# Interface edits in an antibody Fv directed at a ribonuclease P protein

The target is the protein component of ribonuclease P, a tRNA-processing enzyme, from *Porphyromonas macacae*. The modelled site spans a helix, neighbouring strands and a basic loop.

Target sequence: MEPDKSPNTLTKAERLYLRDEIKDLFSNGKSFITYPLRVVYLLSDTPLQGVRCRIMVAVPKKRFKRAVKRNRIKRLIRESYRKNKHSWIAYLENNNKFAKVAFTMVGENLPDYKTIENAIKKTLYKIETQTLE

Starting Fv: VH: QVQLLESGGGLVQPGGSLRLSCAASGFDFDLVDMSWVRQAPGKGLEWVSGIIGGFDYTYYADSVKGRFTISRDNSKNTLYLQMNSLRAEDTAVYYCARTIPGEIQIGAFDYWGQGTLVTVSS VL: QSVLTQPPSASGTPGQRVTISCSGSSSNIGRNHVSWYQQLPGTAPKLLIYKNNERPSGVPDRFSGSKSGTSASLAISGLQSEDEADYYCSAWDRSLSESVFGGGTKLTVL

Here is the predicted structure of the unmutated complex.
């Protein structure tokens, strides 16, 4: 089987949208902040079909009233995760774990890509190190 | 300083409807987890419903599921509880409460309103 | 019947140490943080303890919390007459997807 030539793709299977999976995440997950993001995550042994991790992204209307800005922030978060997920997925595979992760914006200012990317990298690192402890 | 002020309580007949409001101030309302907690006269505390800040995911106690709807208008810093198909056992003081910021799940209610009385009686 | 079980009453004399127990299960206290509330007559509840053993600002250090397995305990040292109140424990329950309370303990200061 040929390896994926686009290792930074984010497929529909990697998106968290199923009602029961979202309920599981918010009922059993843990939250923390890596400014400017709030994160809710759940690590489990329960398999996800065809993937190791599913994510969802939210941006509050109060802080970003215009949809164009909200959609830009959502795209920055998804793009940053897509580009930085490879070692995180390898971690999940090596530990035979599956994950659900939700991101929301708690920062007040419109972020640039680098700010979001740093937060995503810190998020994934914190989840990996907390599960080893 | 954090303030929560409930309103909209009153006397209503069984099967009726009522909408409670909670005006919030002194914190970043849309990013904080909010709940309704009720207390029937002479009884203990019962959590009714909650909403997760930033995500707006909602939870309901089984006793109210399908009859009550929690919502919020973040532009007005106001939490709502729409109560339909009211029953005598819904008679209680209803409190608006927030989860202390930084907590990982709904709970740890650090600020409460004064409560608003709902009486369901023929 | 409350999901979390508390004794319905407790008592002590001024200066004594009193403990109030809270018994739950692996779906609530066993996996999630415990919080405790004091309710004086005619008032809204006040948070005493969160994250099992942390006190919010303004709560005296004579109030302490602990958790072991599926049970939690609130301890009040140096009991004072103004501590006479109802006390509730609470935790998130992952099976119910609800925040749950104990039935409450009426503390009498003799």
């Amino acid at each position: 089987m040929e390896p994926d030539k686009s290792p930074n793709t984010l497929t529909k299977a990697e998106r968290l949208y199923l009602r029961d999976e979202i309920k599981d995440l918010f009922s059993n997950g843990k939250s923390f902040i890596t400014y400017p993001l709030r994160v809710v995550y759940l690590l489990s042994d329960t398999p996800l079909q065809g993937v190791r991790c599913r994510i969802m992204v939210a941006v509050p209307k109060k802080r970003f009233k215009r949809a164009v800005k909200r959609n830009r922030i959502k795209r920055l978060i998804r793009e940053s995760y897509r580009k930085n997920k490879h070692s995180w997925i390898a971690y999940l595979e090596n530990n035979n774990k599956f994950a659900k992760v939700a991101f929301t914006m708690v920062g007040e200012n419109l972020p640039d890509y680098k700010t979001i990317e740093n937060a995503i990298k810190k998020t994934l690192y914190k989840i990996e190190t907390q599960t080893l402890e | 300083q954090v303030q929560l002020l409930e309103s909209g309580g009153g006397l209503v007949q069984p099967g009726g409807s009522l909408r409670l409001s909670c005006a919030a101030s002194g914190f970043d309302f849309d990013l904080v987890d909010m709940s309704w907690v009720r207390q029937a006269p002479g009884k203990g505390l019962e959590w009714v419903s909650g909403i997760i800040g930033g995500f707006d995911y909602t939870y309901y106690a089984d006793s109210v599921k399908g009859r009550f709807t929690i919502s919020r208008d973040n532009s007005k810093n106001t939490l709502y509880l729409q109560m339909n198909s009211l029953r005598a056992e819904d008679t209680a003081v209803y409190y608006c409460a927030r989860t202390i910021p930084g907590e990982i799940q709904i709970g740890a209610f650090d600020y409460w309103g004064q409560g608003t009385l709902v009486t369901v009686s023929s | 019947q409350s999901v979390l079980t508390q004794p319905p009453s407790a008592s002590g004399t001024p200066g004594q140490r009193v403990t109030i127990s809270c018994s739950g299960s692996s779906s609530n206290i066993g996996r999630n943080h415990v919080s405790w509330y004091q309710q004086l007559p005619g008032t809204a509840p006040k948070l005493l303890i969160y994250k099992n053993n942390e006190r919010p600002s303004g709560v005296p250090d004579r109030f302490s919390g602990s958790k072991s397995g599926t049970s939690a305990s609130l301890a009040i040292s140096g009991l004072q007459s103004e501590d006479e109140a109802d006390y509730y424990c609470s935790a998130w329950d992952r099976s119910l997807s609800e925040s749950v309370f104990g039935g409450g303990t009426k503390l009498t200061v003799l």

Binder residues carry H: or L: for the heavy or light chain, and target residues have no prefix. Numbering is sequential along each chain and follows no antibody scheme. The helix contributes I22, K23 and L25–N28, the strands include K30–I33, R38, M56–A58 and A102–T104, and the basic loop carries P60, K62 and R63.

All structures and outcomes are computed, and none is confirmed by experiment. Each candidate is compared with the parent sequence, the best design up to that point.

## H:D33E and H:F55L

The candidate combining H:D33E and H:F55L scores far below the starting Fv. Originally, H:D33 in CDR-H1 forms a salt bridge with R38, while H:F55 in CDR-H2 rests against F26, V40 and A102–T104. The edited complex cannot be modelled reliably, so its contacts offer no explanation, and neither edit can be singled out.

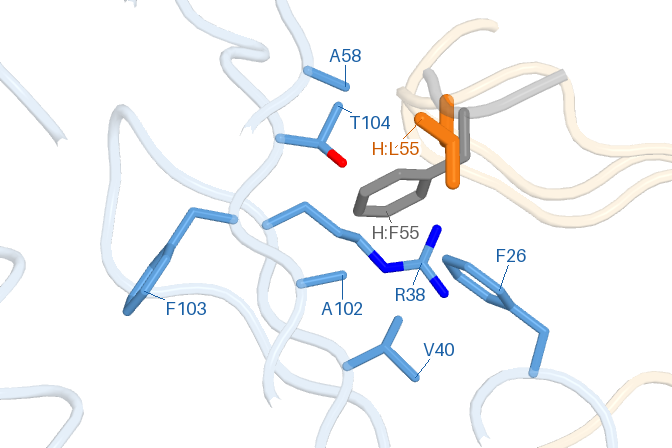
H:F55L near F26, V40 and A102–T104, with the old side chain gray, the new one orange and target residues blue. Only one of the repeated predictions is pictured each time, with dashes for its possible hydrogen bonds; some don't hold up in repeat predictions, and the text doesn't count them.

## H:Y57V and H:I104V

Together, H:Y57V and H:I104V are predicted to improve binding. In CDR-H2, valine keeps the tyrosine's contacts with I22, K23 and F26. In CDR-H3, H:V104 settles against G29–S31, a stretch that isoleucine only grazes. H:F55 gains M56 and target V57, although the H:D33 salt bridge is lost. Smaller side chains may let the loops seat more closely. Both edits enter the parent sequence.

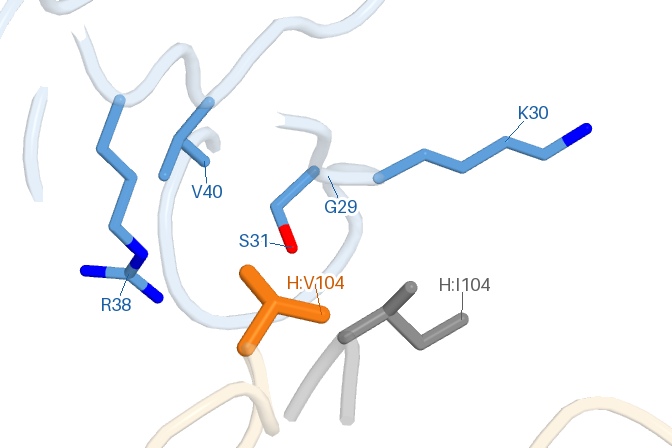
H:I104V beside G29, K30 and S31.

## H:T58P

H:T58P scores about level with the parent sequence and is not retained. This CDR-H2 position trades a backbone hydrogen bond to K23 for marginal contact, suggesting that the bond contributes little or that proline compensates for it.

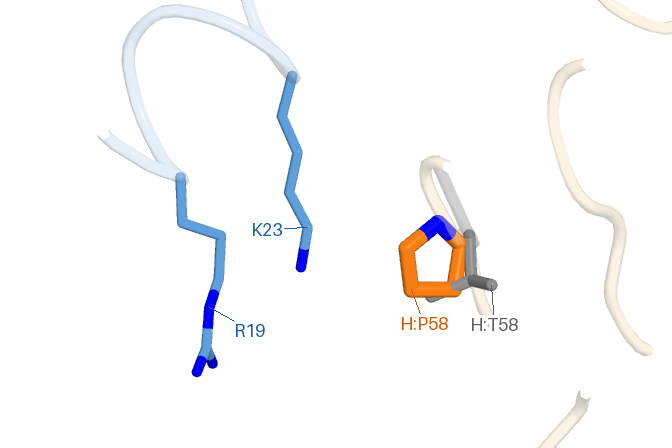
H:T58P with R19 and K23.

## H:F55N

The H:F55N candidate is expected to be a much weaker binder. Phenylalanine lies against F26, M56–A58 and A102, whereas asparagine retains only F26. A short polar amide probably cannot cover this largely hydrophobic patch.

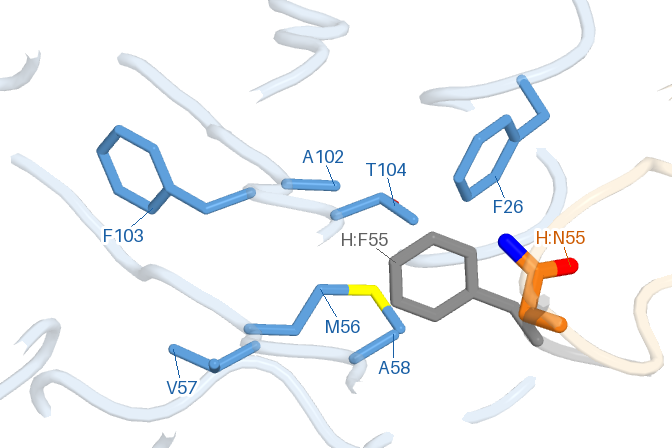
H:F55N among F26, M56–A58 and A102–T104.

## H:L31W and L:H33Y

Pairing H:L31W with L:H33Y is predicted to stabilize the complex. In CDR-H1, leucine touches P60, while tryptophan spreads across I33, R38 and V106 and makes a backbone hydrogen bond to R38. The H:D33 salt bridge also returns. Neither version of the CDR-L1 residue contacts the target consistently, so tryptophan is the likelier contributor, though this pair does not separate them. Both edits are carried forward.

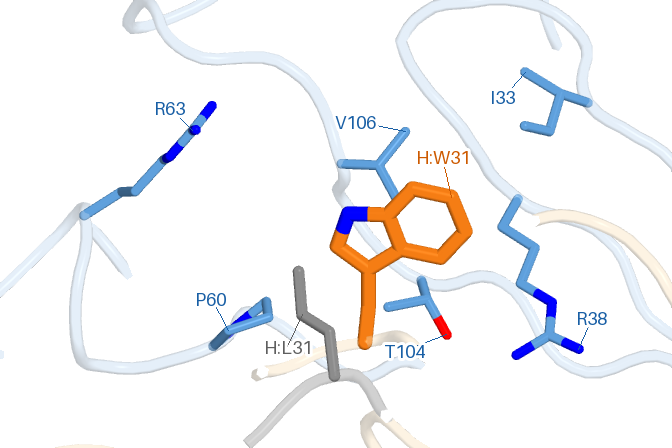
H:L31W with I33, R38, P60 and V106.

## H:G54D

H:G54D is predicted to impair binding severely. The CDR-H2 glycine only brushes A58 and T104. Aspartate adds a salt bridge to R38 and a hydrogen bond to T104, but H:D33 loses its own bridge and H:W31 leaves I33. The new carboxylate may compete for R38 and disturb a more favorable arrangement.

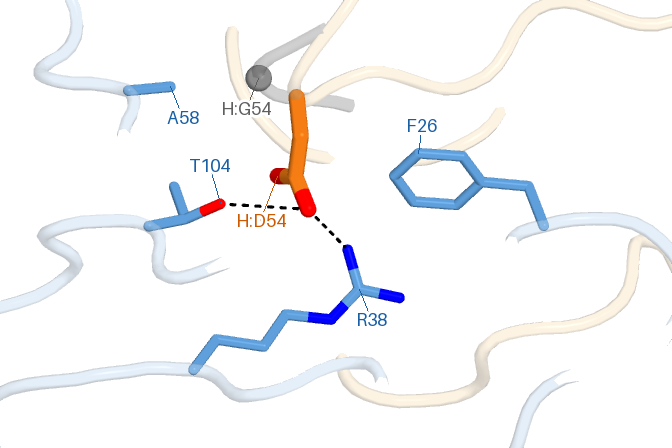
H:G54D near R38, A58 and T104.

## H:E103R

With H:E103R, the Fv is predicted to bind more weakly. The CDR-H3 glutamate makes only glancing contact with S31, while the arginine variant gains a backbone hydrogen bond to R38. Contacts alone do not explain the decline, though reversing the charge near a basic target residue may be unfavorable.

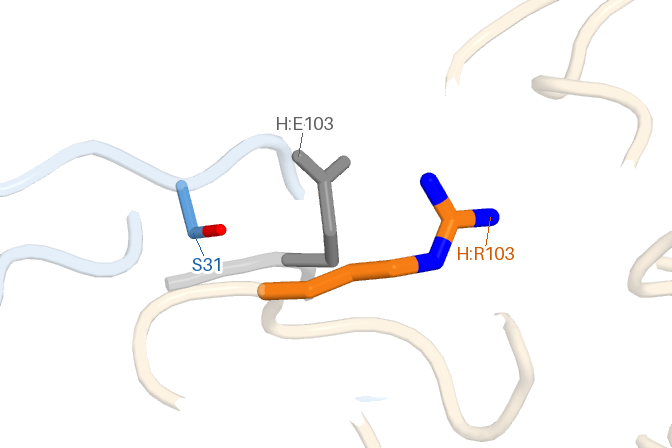
H:E103R beside S31.

## H:W31F

H:W31F scores below the parent sequence. Phenylalanine keeps V106 but exchanges I33 and R38 for P60, R63 and T104, and the H:D33 salt bridge disappears. An aromatic ring alone appears insufficient, and the larger indole may help hold R38 in place.

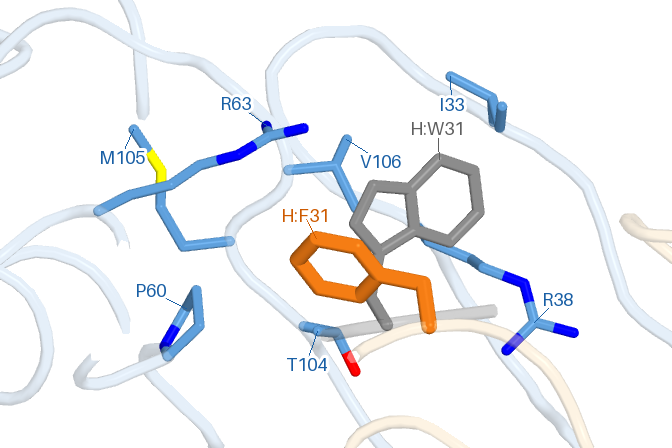
H:W31F with I33, R38, P60, R63 and V106.

## H:E103N and L:R94S

The combination of H:E103N and L:R94S is predicted to destabilize the complex greatly. H:N103 remains marginal at the interface and lacks glutamate's charge. In CDR-L3, arginine lies against N28 and hydrogen-bonds to it, whereas serine bonds to the S27 backbone. H:W31 also loses its packing against R38, and H:F55 leaves M56 and target V57. Either edit could underlie these wider changes.

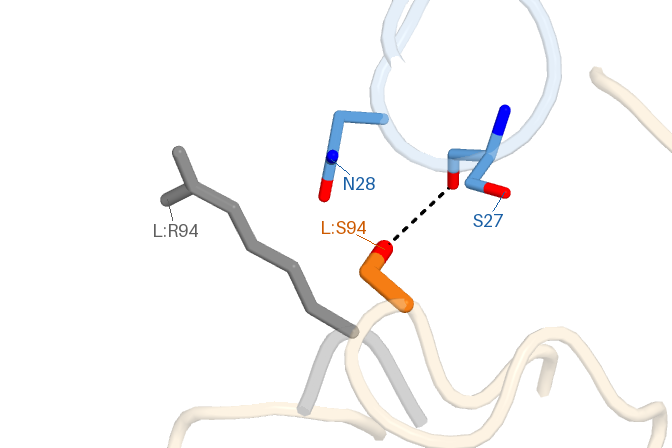
L:R94S beside S27 and N28.

## H:I52A and L:Y33F

The candidate carrying H:I52A and L:Y33F is predicted to bind far more weakly. Alanine in CDR-H2 still touches F26, the light-chain position still lacks a steady partner, and H:Y59 loses its packing against S27. Reduced hydrophobic coverage of F26 is plausible, but the modest contact changes do not establish a cause.

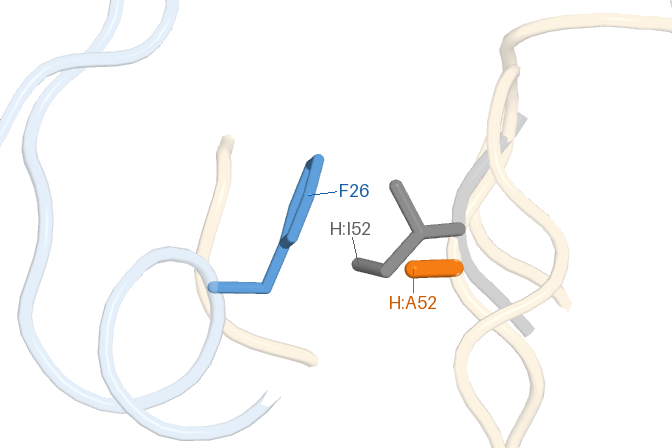
H:I52A next to F26.

## H:I106L

The H:I106L candidate is expected to be a stronger binder. Neither isomer contacts the target consistently, but neighbouring CDR-H3 residues gain hydrogen bonds: H:V104 through its backbone to R38, and H:Q105 to the backbones of F26 and S31. Moving the side-chain branch away from the main chain may let the loop adopt a better-fitting shape. The edit joins the parent sequence.

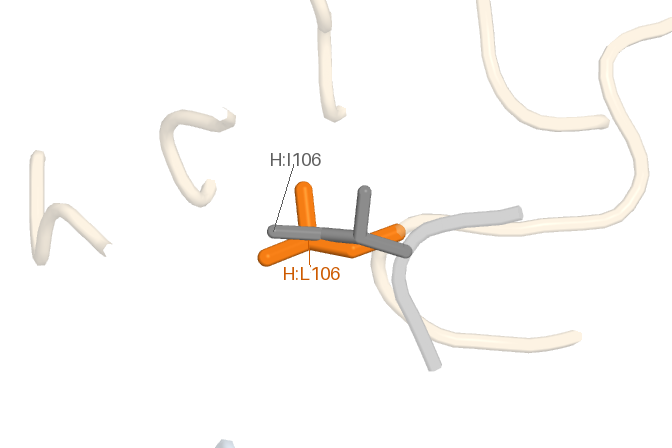
H:I106L, with no target residue close enough to be drawn.

## H:F55Q

H:F55Q is predicted to impair binding. Glutamine keeps F26 and M56 and adds a hydrogen bond to T104, but gives up target V57, A58 and A102. It reaches more of the patch than asparagine does, yet the polar bond apparently cannot replace the ring's hydrophobic contact.

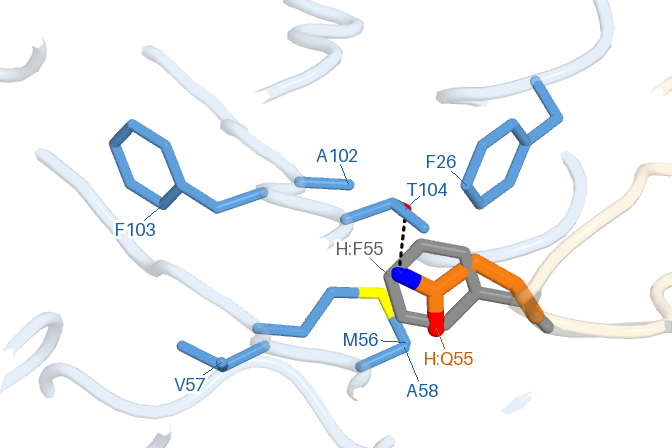
H:F55Q among F26, M56–A58 and A102–T104.

## H:G102P

H:G102P scores far below the parent sequence. This CDR-H3 glycine uses its backbone to hydrogen-bond with S31 and the main chain of F32, whereas proline merely rests against S31. Proline lacks an amide hydrogen and restricts backbone angles, which probably disrupts the pairing. R38 also switches its salt bridge from H:D33 to H:E103.

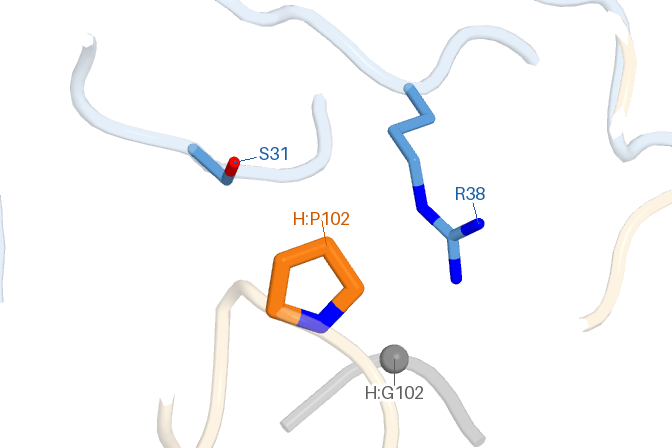
H:G102P near S31 and R38, with the old binder laid onto the new pose.

## H:G54R and H:F55Y

Introducing H:G54R with H:F55Y is predicted to destabilize the complex substantially. Arginine leans on T104, which glycine only skims. Tyrosine keeps most of phenylalanine's partners and hydrogen-bonds to T104, but loses target V57. CDR-H1 loses contacts with P60 and I33 and its salt bridge to R38. Crowding by either enlarged residue could be responsible.

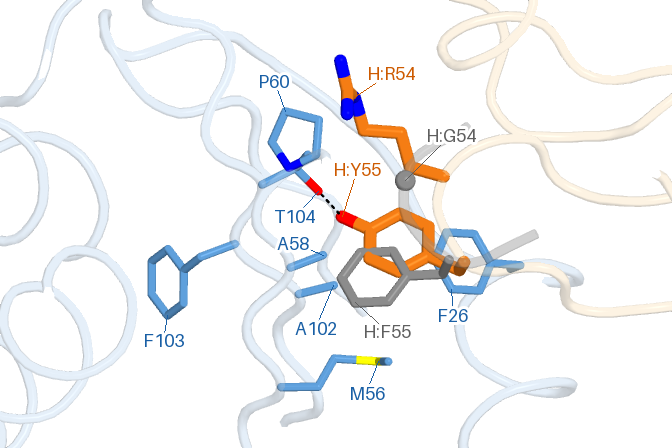
H:G54R and H:F55Y with F26, M56, A58 and T104.

## H:G54L and H:V57A

With H:G54L and H:V57A, the Fv is expected to be a far weaker binder. Leucine reaches A58 and P60, while alanine gives up valine's contact with F26. H:Y59 also loses its packing against F26, and H:W31 leaves I33. Added bulk at H:G54 may again shift the interface, although thinner coverage of F26 could also contribute.

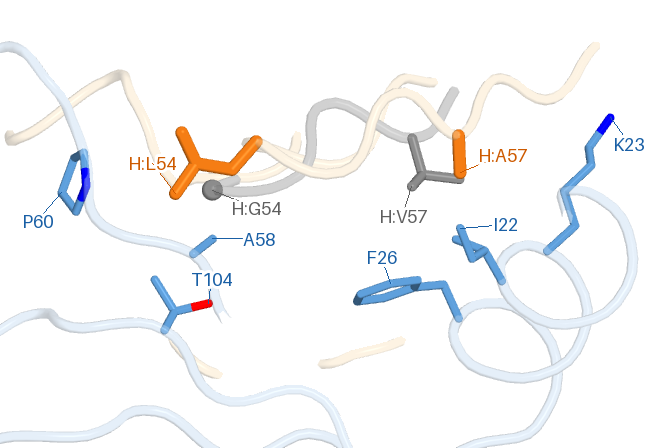
H:G54L and H:V57A with I22, K23, F26, A58 and P60.

## H:D33Y and H:E103Y

The candidate with H:D33Y and H:E103Y is predicted to bind much more weakly. H:Y33 replaces the salt bridge with faint contacts to F26, R38 and V40. H:Y103, unlike the peripheral glutamate, makes a backbone hydrogen bond to R38, but H:V104 loses its own. Removing both carboxylates near R38 is a plausible cost, though their effects are not separated.

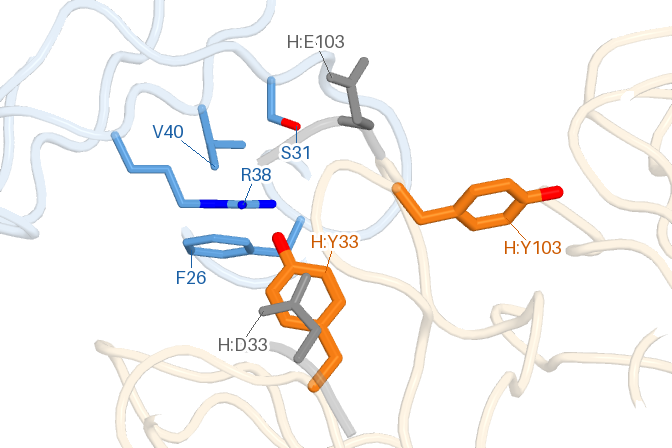
H:D33Y and H:E103Y with F26, S31, R38 and V40.

## The resulting design and the target's preferences

The best design carries H:L31W, H:Y57V, H:I104V, H:I106L and L:H33Y. It scores far above the starting Fv, and its interface is modelled with confidence.

Final Fv: VH: QVQLLESGGGLVQPGGSLRLSCAASGFDFDWVDMSWVRQAPGKGLEWVSGIIGGFDVTYYADSVKGRFTISRDNSKNTLYLQMNSLRAEDTAVYYCARTIPGEVQLGAFDYWGQGTLVTVSS VL: QSVLTQPPSASGTPGQRVTISCSGSSSNIGRNYVSWYQQLPGTAPKLLIYKNNERPSGVPDRFSGSKSGTSASLAISGLQSEDEADYYCSAWDRSLSESVFGGGTKLTVL

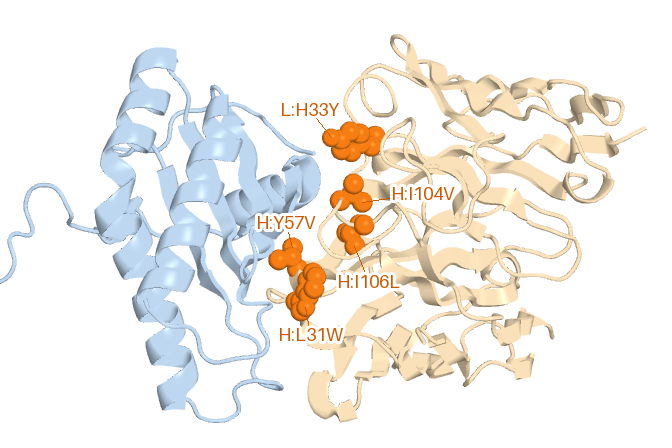
The whole final complex, with the target pale blue, the binder pale orange and side chains that differ from the start as orange spheres.

The predictions favor a hydrophobic centre, with phenylalanine at H:F55 covering F26, M56–A58 and A102, and with H:I52, H:V57 and H:Y59 also meeting F26. Around R38, they favor the broad indole of H:W31 and nearby acidic residues, with H:D33 supplying the salt bridge. CDR-H3 fares best with glycine at H:G102 for backbone pairing with S31 and F32, and leucine at H:L106, which appears to act indirectly. At the rim, the best design keeps H:D28 paired with R63, L:W92 on S27 and L:R94 on N28, though none is tested alone.

The predictions disfavor polar amides at H:F55, a smaller ring at H:W31, proline at H:G102 and arginine at H:E103. They also favor leaving H:G54 as glycine, since every candidate replacing it scores far below its parent, although only aspartate is tested by itself. Across these models, a new salt bridge or hydrogen bond tends not to help when it costs the packing of H:W31 or the hydrophobic coverage of H:F55.